Designing a minibinder against Acinetobacter TonB

The target is the energy transducer TonB of the Acinetobacter calcoaceticus/baumannii complex, possibly a single domain of it: MGLKTKSILYNGKEYNYIDKGGISITPWLQLPTIKYDHTLLGNKSSSLIALILIDTEGKVEKVEIVKSYGFTEIDNATIEQIVNNAKSKVWTIKGKPIRFATYQKFVFYPF

The starting binder has 71 residues: MEIDIEKFAKKLKELLERRGYIVHSIQAIRHSPNRPTFVIPIQDDDDDDDEVLEEIEEIMDQLYLEMLEEQ

Modelled complex:
């Protein structure tokens, strides 16, 4: 596909994708610890990629799993912790708070 | 493993940031006496997830050996 969408619509509200502009910082003020049953992974590393929709107050409105860890329990724990406990900086354009969408990768590495 | 997990996580974050990764935090979940699981919320431009995982493994292995030699 040669076209890029600038935003995604969710419940009638527009969420602007952000580039990794400001690569020197993350959008997060708070990210939760992702607790899960460690026996599910054994000694294998994996990752999850989530698409996260954030409102004008920095609150998470939606998490969509784009790449699964491979285990539903871990995916669900990630969604639940992010929705309940994550907080973003309020992102602005021309001084106005905006809704935005971002991708977040989590790498799980059993050491 | 009897290394300082908090010091390891701090150094790992610094090394990843030098490689151009954006890392919010490194979380250590200690679910056995000897082995943590590290959770690394990371932002990068790379679509090849296997290469990212391999690079992190190499950095972690080298850092572990260096910290053992300090003891």
């Amino acid at each position: 596909m040669g076209l890029k969408t600038k935003s995604i619509l969710y419940n009638g509200k527009e969420y602007n994708y952000i580039d990794k502009g400001g690569i020197s910082i993350t959008p997060w003020l708070q990210l939760p610890t992702i607790k899960y049953d460690h026996t599910l992974l054994g000694n294998k590393s994996s990752s999850l990629i989530a698409l996260i929709l954030i409102d004008t107050e920095g609150k998470v409105e939606k998490v969509e799993i784009v790449k699964s860890y491979g285990f539903t329990e871990i995916d669900n724990a990630t969604i639940e912790q992010i929705v309940n406990n994550a907080k973003s900086k309020v992102w602005t354009i021309k001084g106005k708070p905006i809704r935005f969408a971002t991708y977040q990768k989590f790498v799980f590495y059993p050491f | 493993m009897e290394i300082d997990i908090e010091k390891f996580a701090k150094k790992l974050k610094e090394l990843l940031e030098r490689r151009g990764y954006i890392v919010h935090s490194i979380q250590a979940i200690r679910h056995s006496p000897n082995r943590p699981t590290f959770v690394i919320p990371i932002q990068d431009d790379d679509d090849d997830d296997d290469e990212v995982l391999e690079e992190i493994e190499e950095i972690m292995d080298q850092l572990y050996l260096e910290m053992l030699e300090e003891q």

The binder's second strand pairs with the target strand that runs through Lys105, Val107, Tyr109 and Phe111, and its second helix lies over those side chains. Its first strand reaches the target loop around Thr33. All structures and changes in binding here come from computation, not experiment. Each trial alters the working design, the best one so far.

What does H24I+D45Y do to the starting binder? The pair is predicted to be damaging. His24, in the first strand, rests against the target's Trp28 and Leu31, while the loop residue Asp45 only grazes its Lys20. Both replacements are more hydrophobic, but the variant cannot be placed reliably, so the cause stays open.

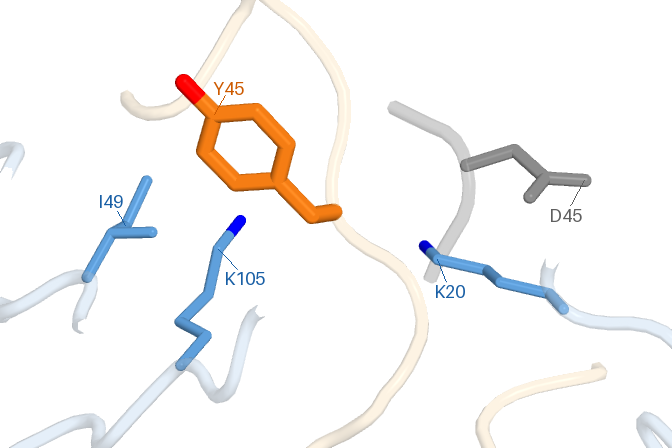
D45Y is overlaid on the earlier pose near the target's Lys20, Ile49 and Lys105, with the old side chain gray, the new one orange and target residues blue. Throughout, dashed lines are the polar contacts of just the one model drawn; the text goes by what most predictions agree on, which may be fewer bonds.

How does R35F, in the second strand, fare? It is predicted to be advantageous and enters the working design. Arg35 lies against the target's Phe111, which Phe35 hardly reaches, so direct contact does not explain the gain. The benefit may be indirect, as the binder's Gln43 gains hydrogen bonds to the target's Trp28 and Tyr103 backbone.

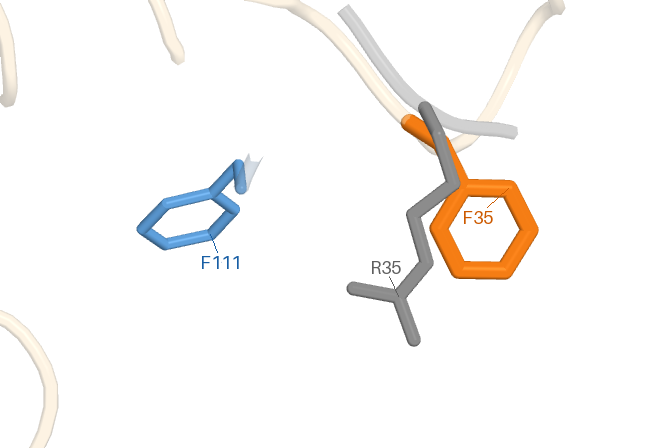
R35F is shown with the target's Phe111.

What happens with D49Y+L53Q in the second helix? The prediction is severely damaging, with no dependable pose. Asp49 hydrogen-bonds to the target's Ser47 and forms a salt bridge with its Lys67, while Leu53 covers its Val107. Losing either the charge pairing or the hydrophobic cover could be responsible.

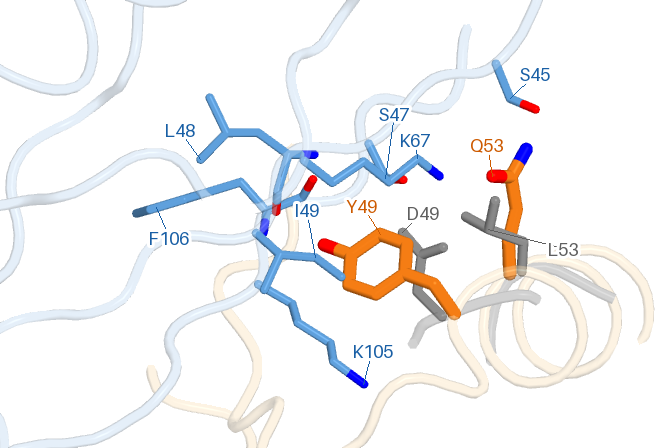
D49Y+L53Q is overlaid on the earlier pose near the target's Ser47, Ile49, Lys67 and Lys105.

And E57T, further along that helix? It is predicted to be damaging. Glutamate and threonine both lean on the target's Tyr109, so the local contact explains little. Threonine's branched side chain generally suits helices less well, which may contribute.

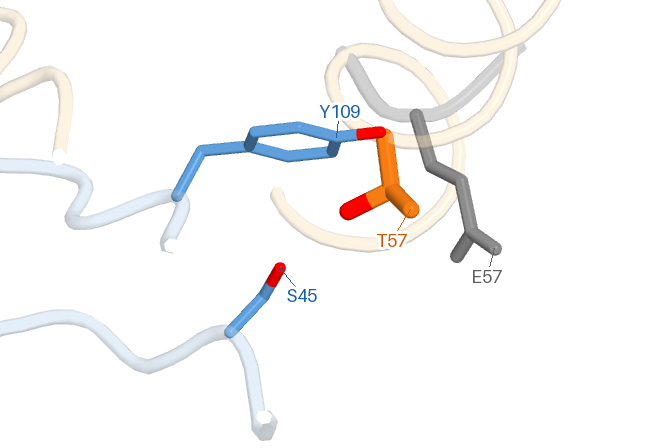
E57T is shown with the target's Ser45 and Tyr109.

What follows from I40E+D45K? A heavily damaging result is predicted, and no trustworthy pose emerges. The binder's Ile40 pairs its backbone with the target's Val107, and glutamate would bring a charge beside that hydrophobic residue. Lysine at 45 would relieve a like-charge approach to the target's Asp19 but create one with its Lys20. The two effects cannot be separated.

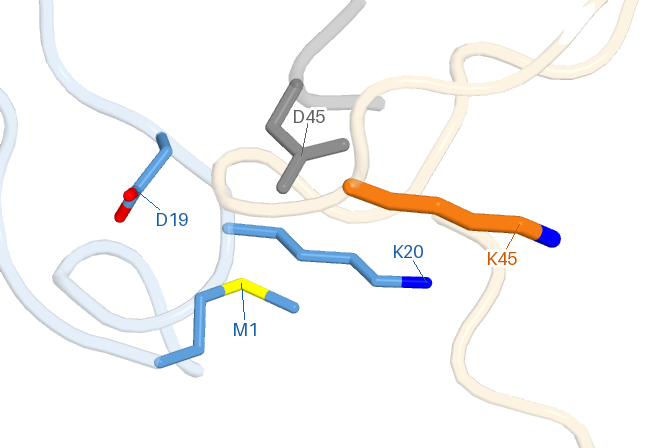
D45K is overlaid on the earlier pose near the target's Met1, Asp19 and Lys20.

What about I40W on its own? This is predicted to be very damaging too, again leaving the pose uncertain. Tryptophan can in principle make the same backbone bonds to the target's Val107. Its bulk may disturb the strand pairing or the binder's own fold, suggesting that hydrophobicity alone is not enough here.

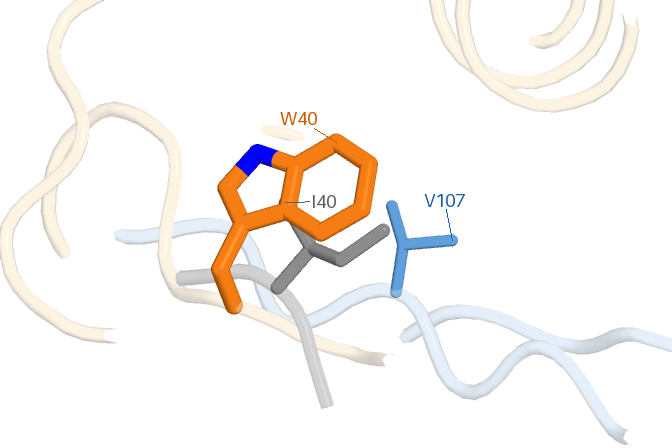
I40W is overlaid on the earlier pose beside the target's Val107.

How does the second strand respond to P36M+P41I+I42M? The trio is predicted to be strongly advantageous, and all three are kept. Met36 retains the backbone bond and packing with the target's Phe111, and Ile41 takes over the contact with its Leu31 and Phe106. Met42 preserves the backbone pairing with the target's Lys105 and now also lies against it. Elsewhere, the binder's Phe35 settles onto the target's His38 and Pro110. Proline lacks an amide hydrogen and fits strands poorly, so removing two may steady the strand, though no single substitution can be credited.

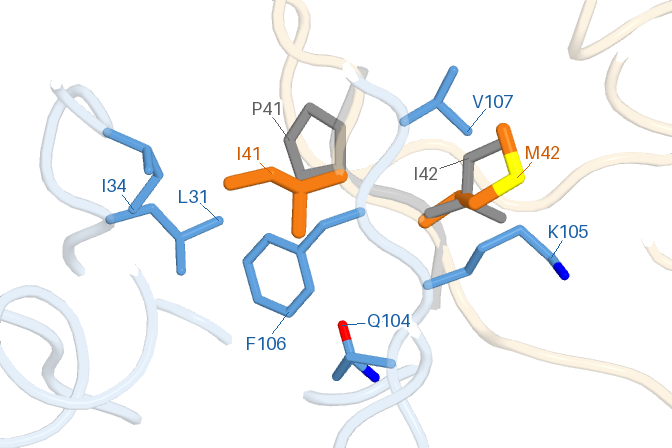
P41I and I42M are shown with the target's Leu31, Gln104, Lys105 and Phe106.

Does D61E in the second helix matter? It is predicted to be tolerated, with essentially no change, and Asp61 stays. Both acids merely brush the target's Phe111, consistent with a peripheral position.

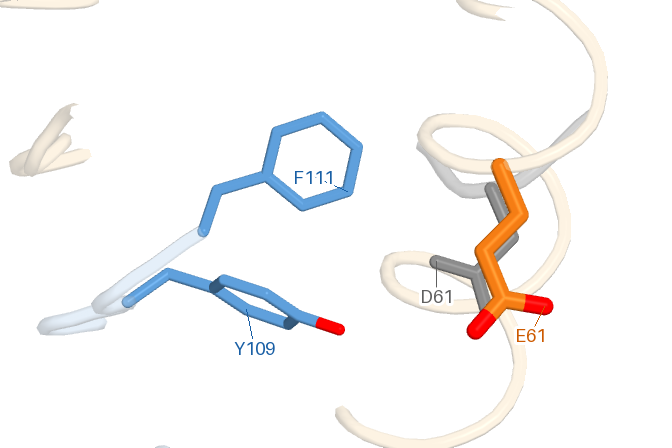
D61E is shown with the target's Tyr109 and Phe111.

What is the effect of Q27L in the first strand? The model finds it severely damaging and gives no reliable pose. Gln27 hydrogen-bonds to the backbone of the target's Pro32 and Ile34 while resting on its Thr33. Leucine is similar in size but has no polar group, so those bonds probably help anchor this side of the interface.

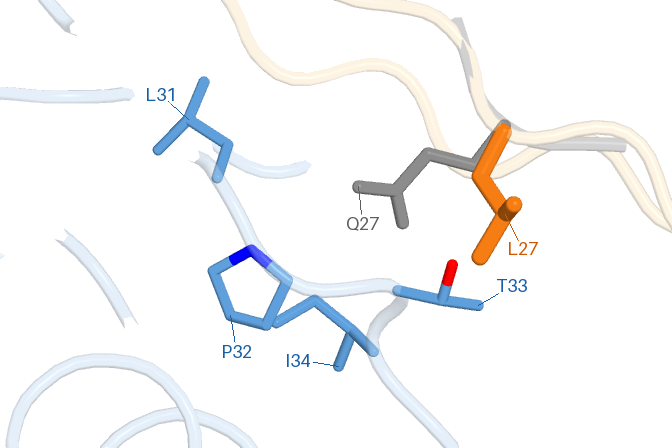
Q27L is overlaid on the earlier pose beside the target's Leu31, Pro32, Thr33 and Ile34.

Where does M36L+M60L+Y64H lead? The combination is predicted to be damaging. All three binder positions touch the target's Phe111 before and after, and position 60 also keeps its Tyr109. The binder's Leu53 does lose contact with the target's Val107. The shorter side chains may fit the aromatic patch less snugly, but the contacts single out none of them.

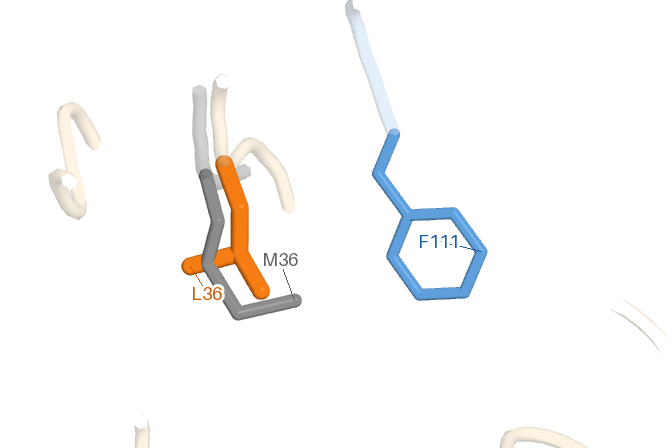
M36L is shown with the target's Phe111.

What does Y64I do alone? It too is damaging in the prediction. Isoleucine still meets the target's Phe111, but may match that ring less well than tyrosine's broad face does. Farther away, the binder's Asp44 loses its salt bridge to the target's Lys20.

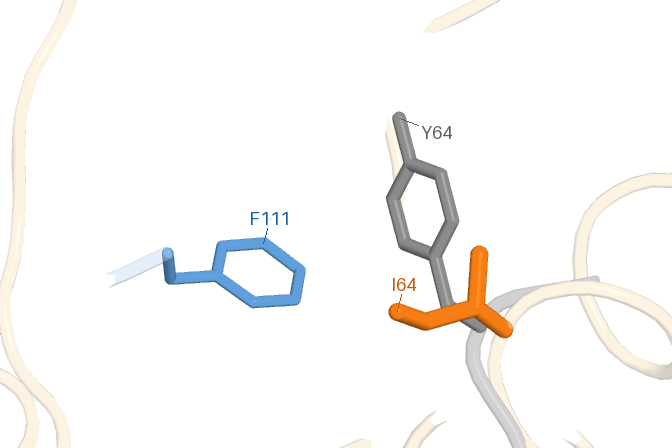
Y64I is shown with the target's Phe111.

How does D44P+L53F turn out? The pair is predicted to be advantageous and joins the working design. In the binder's loop, Pro44 gives up salt bridges to the target's Lys20 and Lys105 and a backbone bond to its Tyr103, yet still nestles against its Ile49 and Tyr103. In the helix, Phe53 keeps leucine's contacts with the target's Ser46 and Val107 and extends to its Ser45, Ser47 and Tyr69. Broader packing, a stiffer loop or both could outweigh the lost polar bonds.

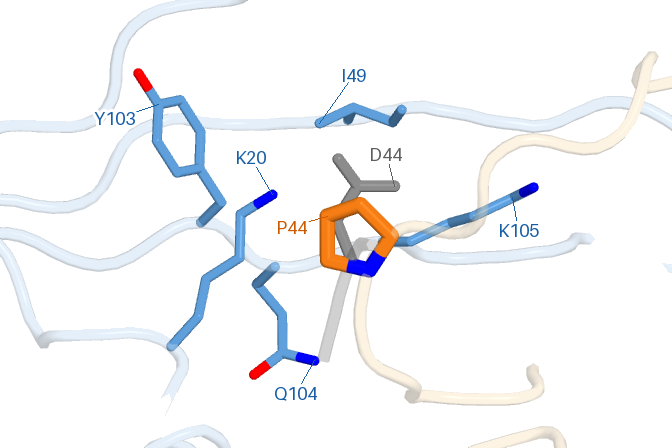
D44P is shown with the target's Lys20, Ile49, Tyr103 and Lys105.

What happens when F35Q is introduced? It is predicted to be highly damaging. Phe35 now sits against the target's His38 and Pro110, whereas glutamine only skims His38 and nearby residues. A flat aromatic side chain appears to suit these two rings better than a flexible polar one.

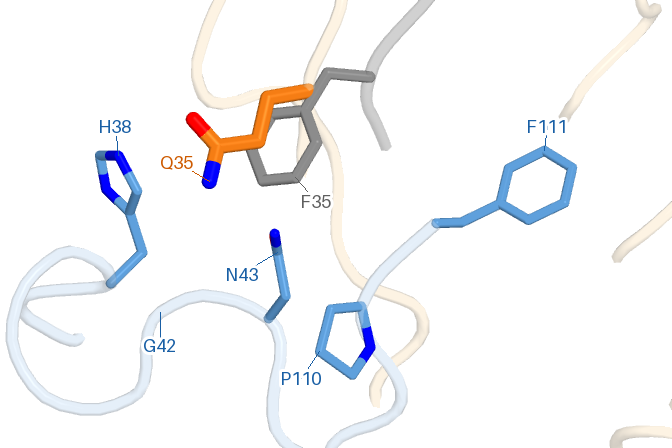
F35Q is shown with the target's His38, Asn43, Pro110 and Phe111.

What comes of F8V+D49P, one in each helix? The predicted effect is severely damaging. Phe8 reaches the target's Phe111, while the smaller valine holds no lasting contact. Pro49 forfeits aspartate's hydrogen bond to the target's Ser47 and its salt bridges to Lys67 and Lys105, and may also distort the helix. Either substitution could account for the loss.

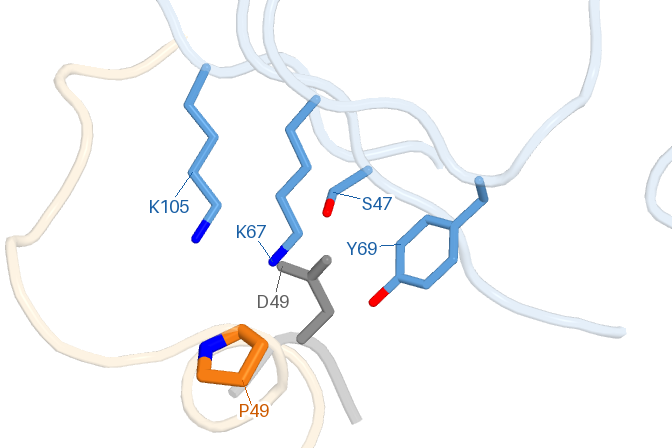
D49P is shown with the target's Ser47, Lys67, Tyr69 and Lys105.

How does E57T behave in the present working design? Once more it is predicted to be damaging. Glu57 now scarcely meets the target's Tyr109, whereas threonine both packs against it and hydrogen-bonds to it. However, the binder's Asp49 loses its bond to the target's Ser47. An added local bond need not improve the whole interface.

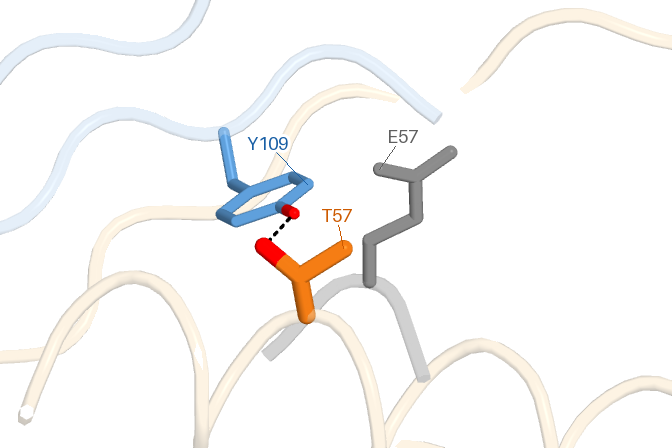
E57T is shown with the target's Tyr109.

What about N34F+F35N, which exchanges two neighbors? The swap is predicted to be strongly damaging. Loop position 34 only brushes the target's Phe111 with either side chain, and Asn35 loses the packing on the target's His38 and Pro110. Together with F35Q, this suggests that the ring is useful specifically at 35.

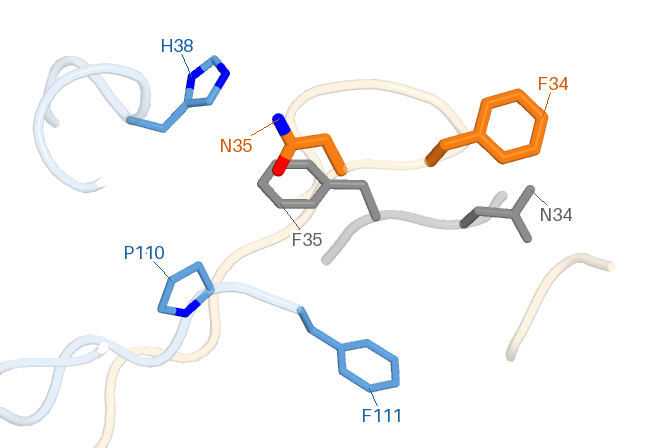
N34F+F35N is shown with the target's His38, Pro110 and Phe111.

The best design overall carries R35F+P36M+P41I+I42M+D44P+L53F. It is predicted to bind far better than the start, with a confidently modelled interface: MEIDIEKFAKKLKELLERRGYIVHSIQAIRHSPNFMTFVIIMQPDDDDDDEVFEEIEEIMDQLYLEMLEEQ

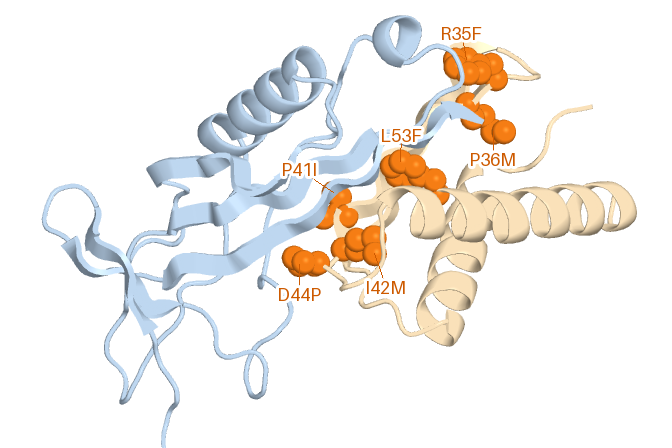
The final complex shows the target in pale blue and the binder in pale orange, with side chains that differ from the start as orange spheres.

For this target, the predictions favor a binder strand, proline-free from 36 to 42, paired with the target's Lys105 to Phe111. It carries isoleucine at 40 and a hydrophobic residue at 41 against the target's Leu31 and Phe106. They favor an aromatic ring at binder position 35 for the target's His38 and Pro110, and Gln27 for the backbone of the neighboring target loop. Phe8, Met36, Met60 and Tyr64 supply large side chains around the target's Phe111. With evidence only from combined substitutions, the predictions also favor Pro44 with Phe53, and an acid at 49 facing the target's Lys67 and Lys105. They argue against tryptophan and possibly a charge at 40, polar amides at 35, leucine at 27, threonine at 57 and isoleucine at 64.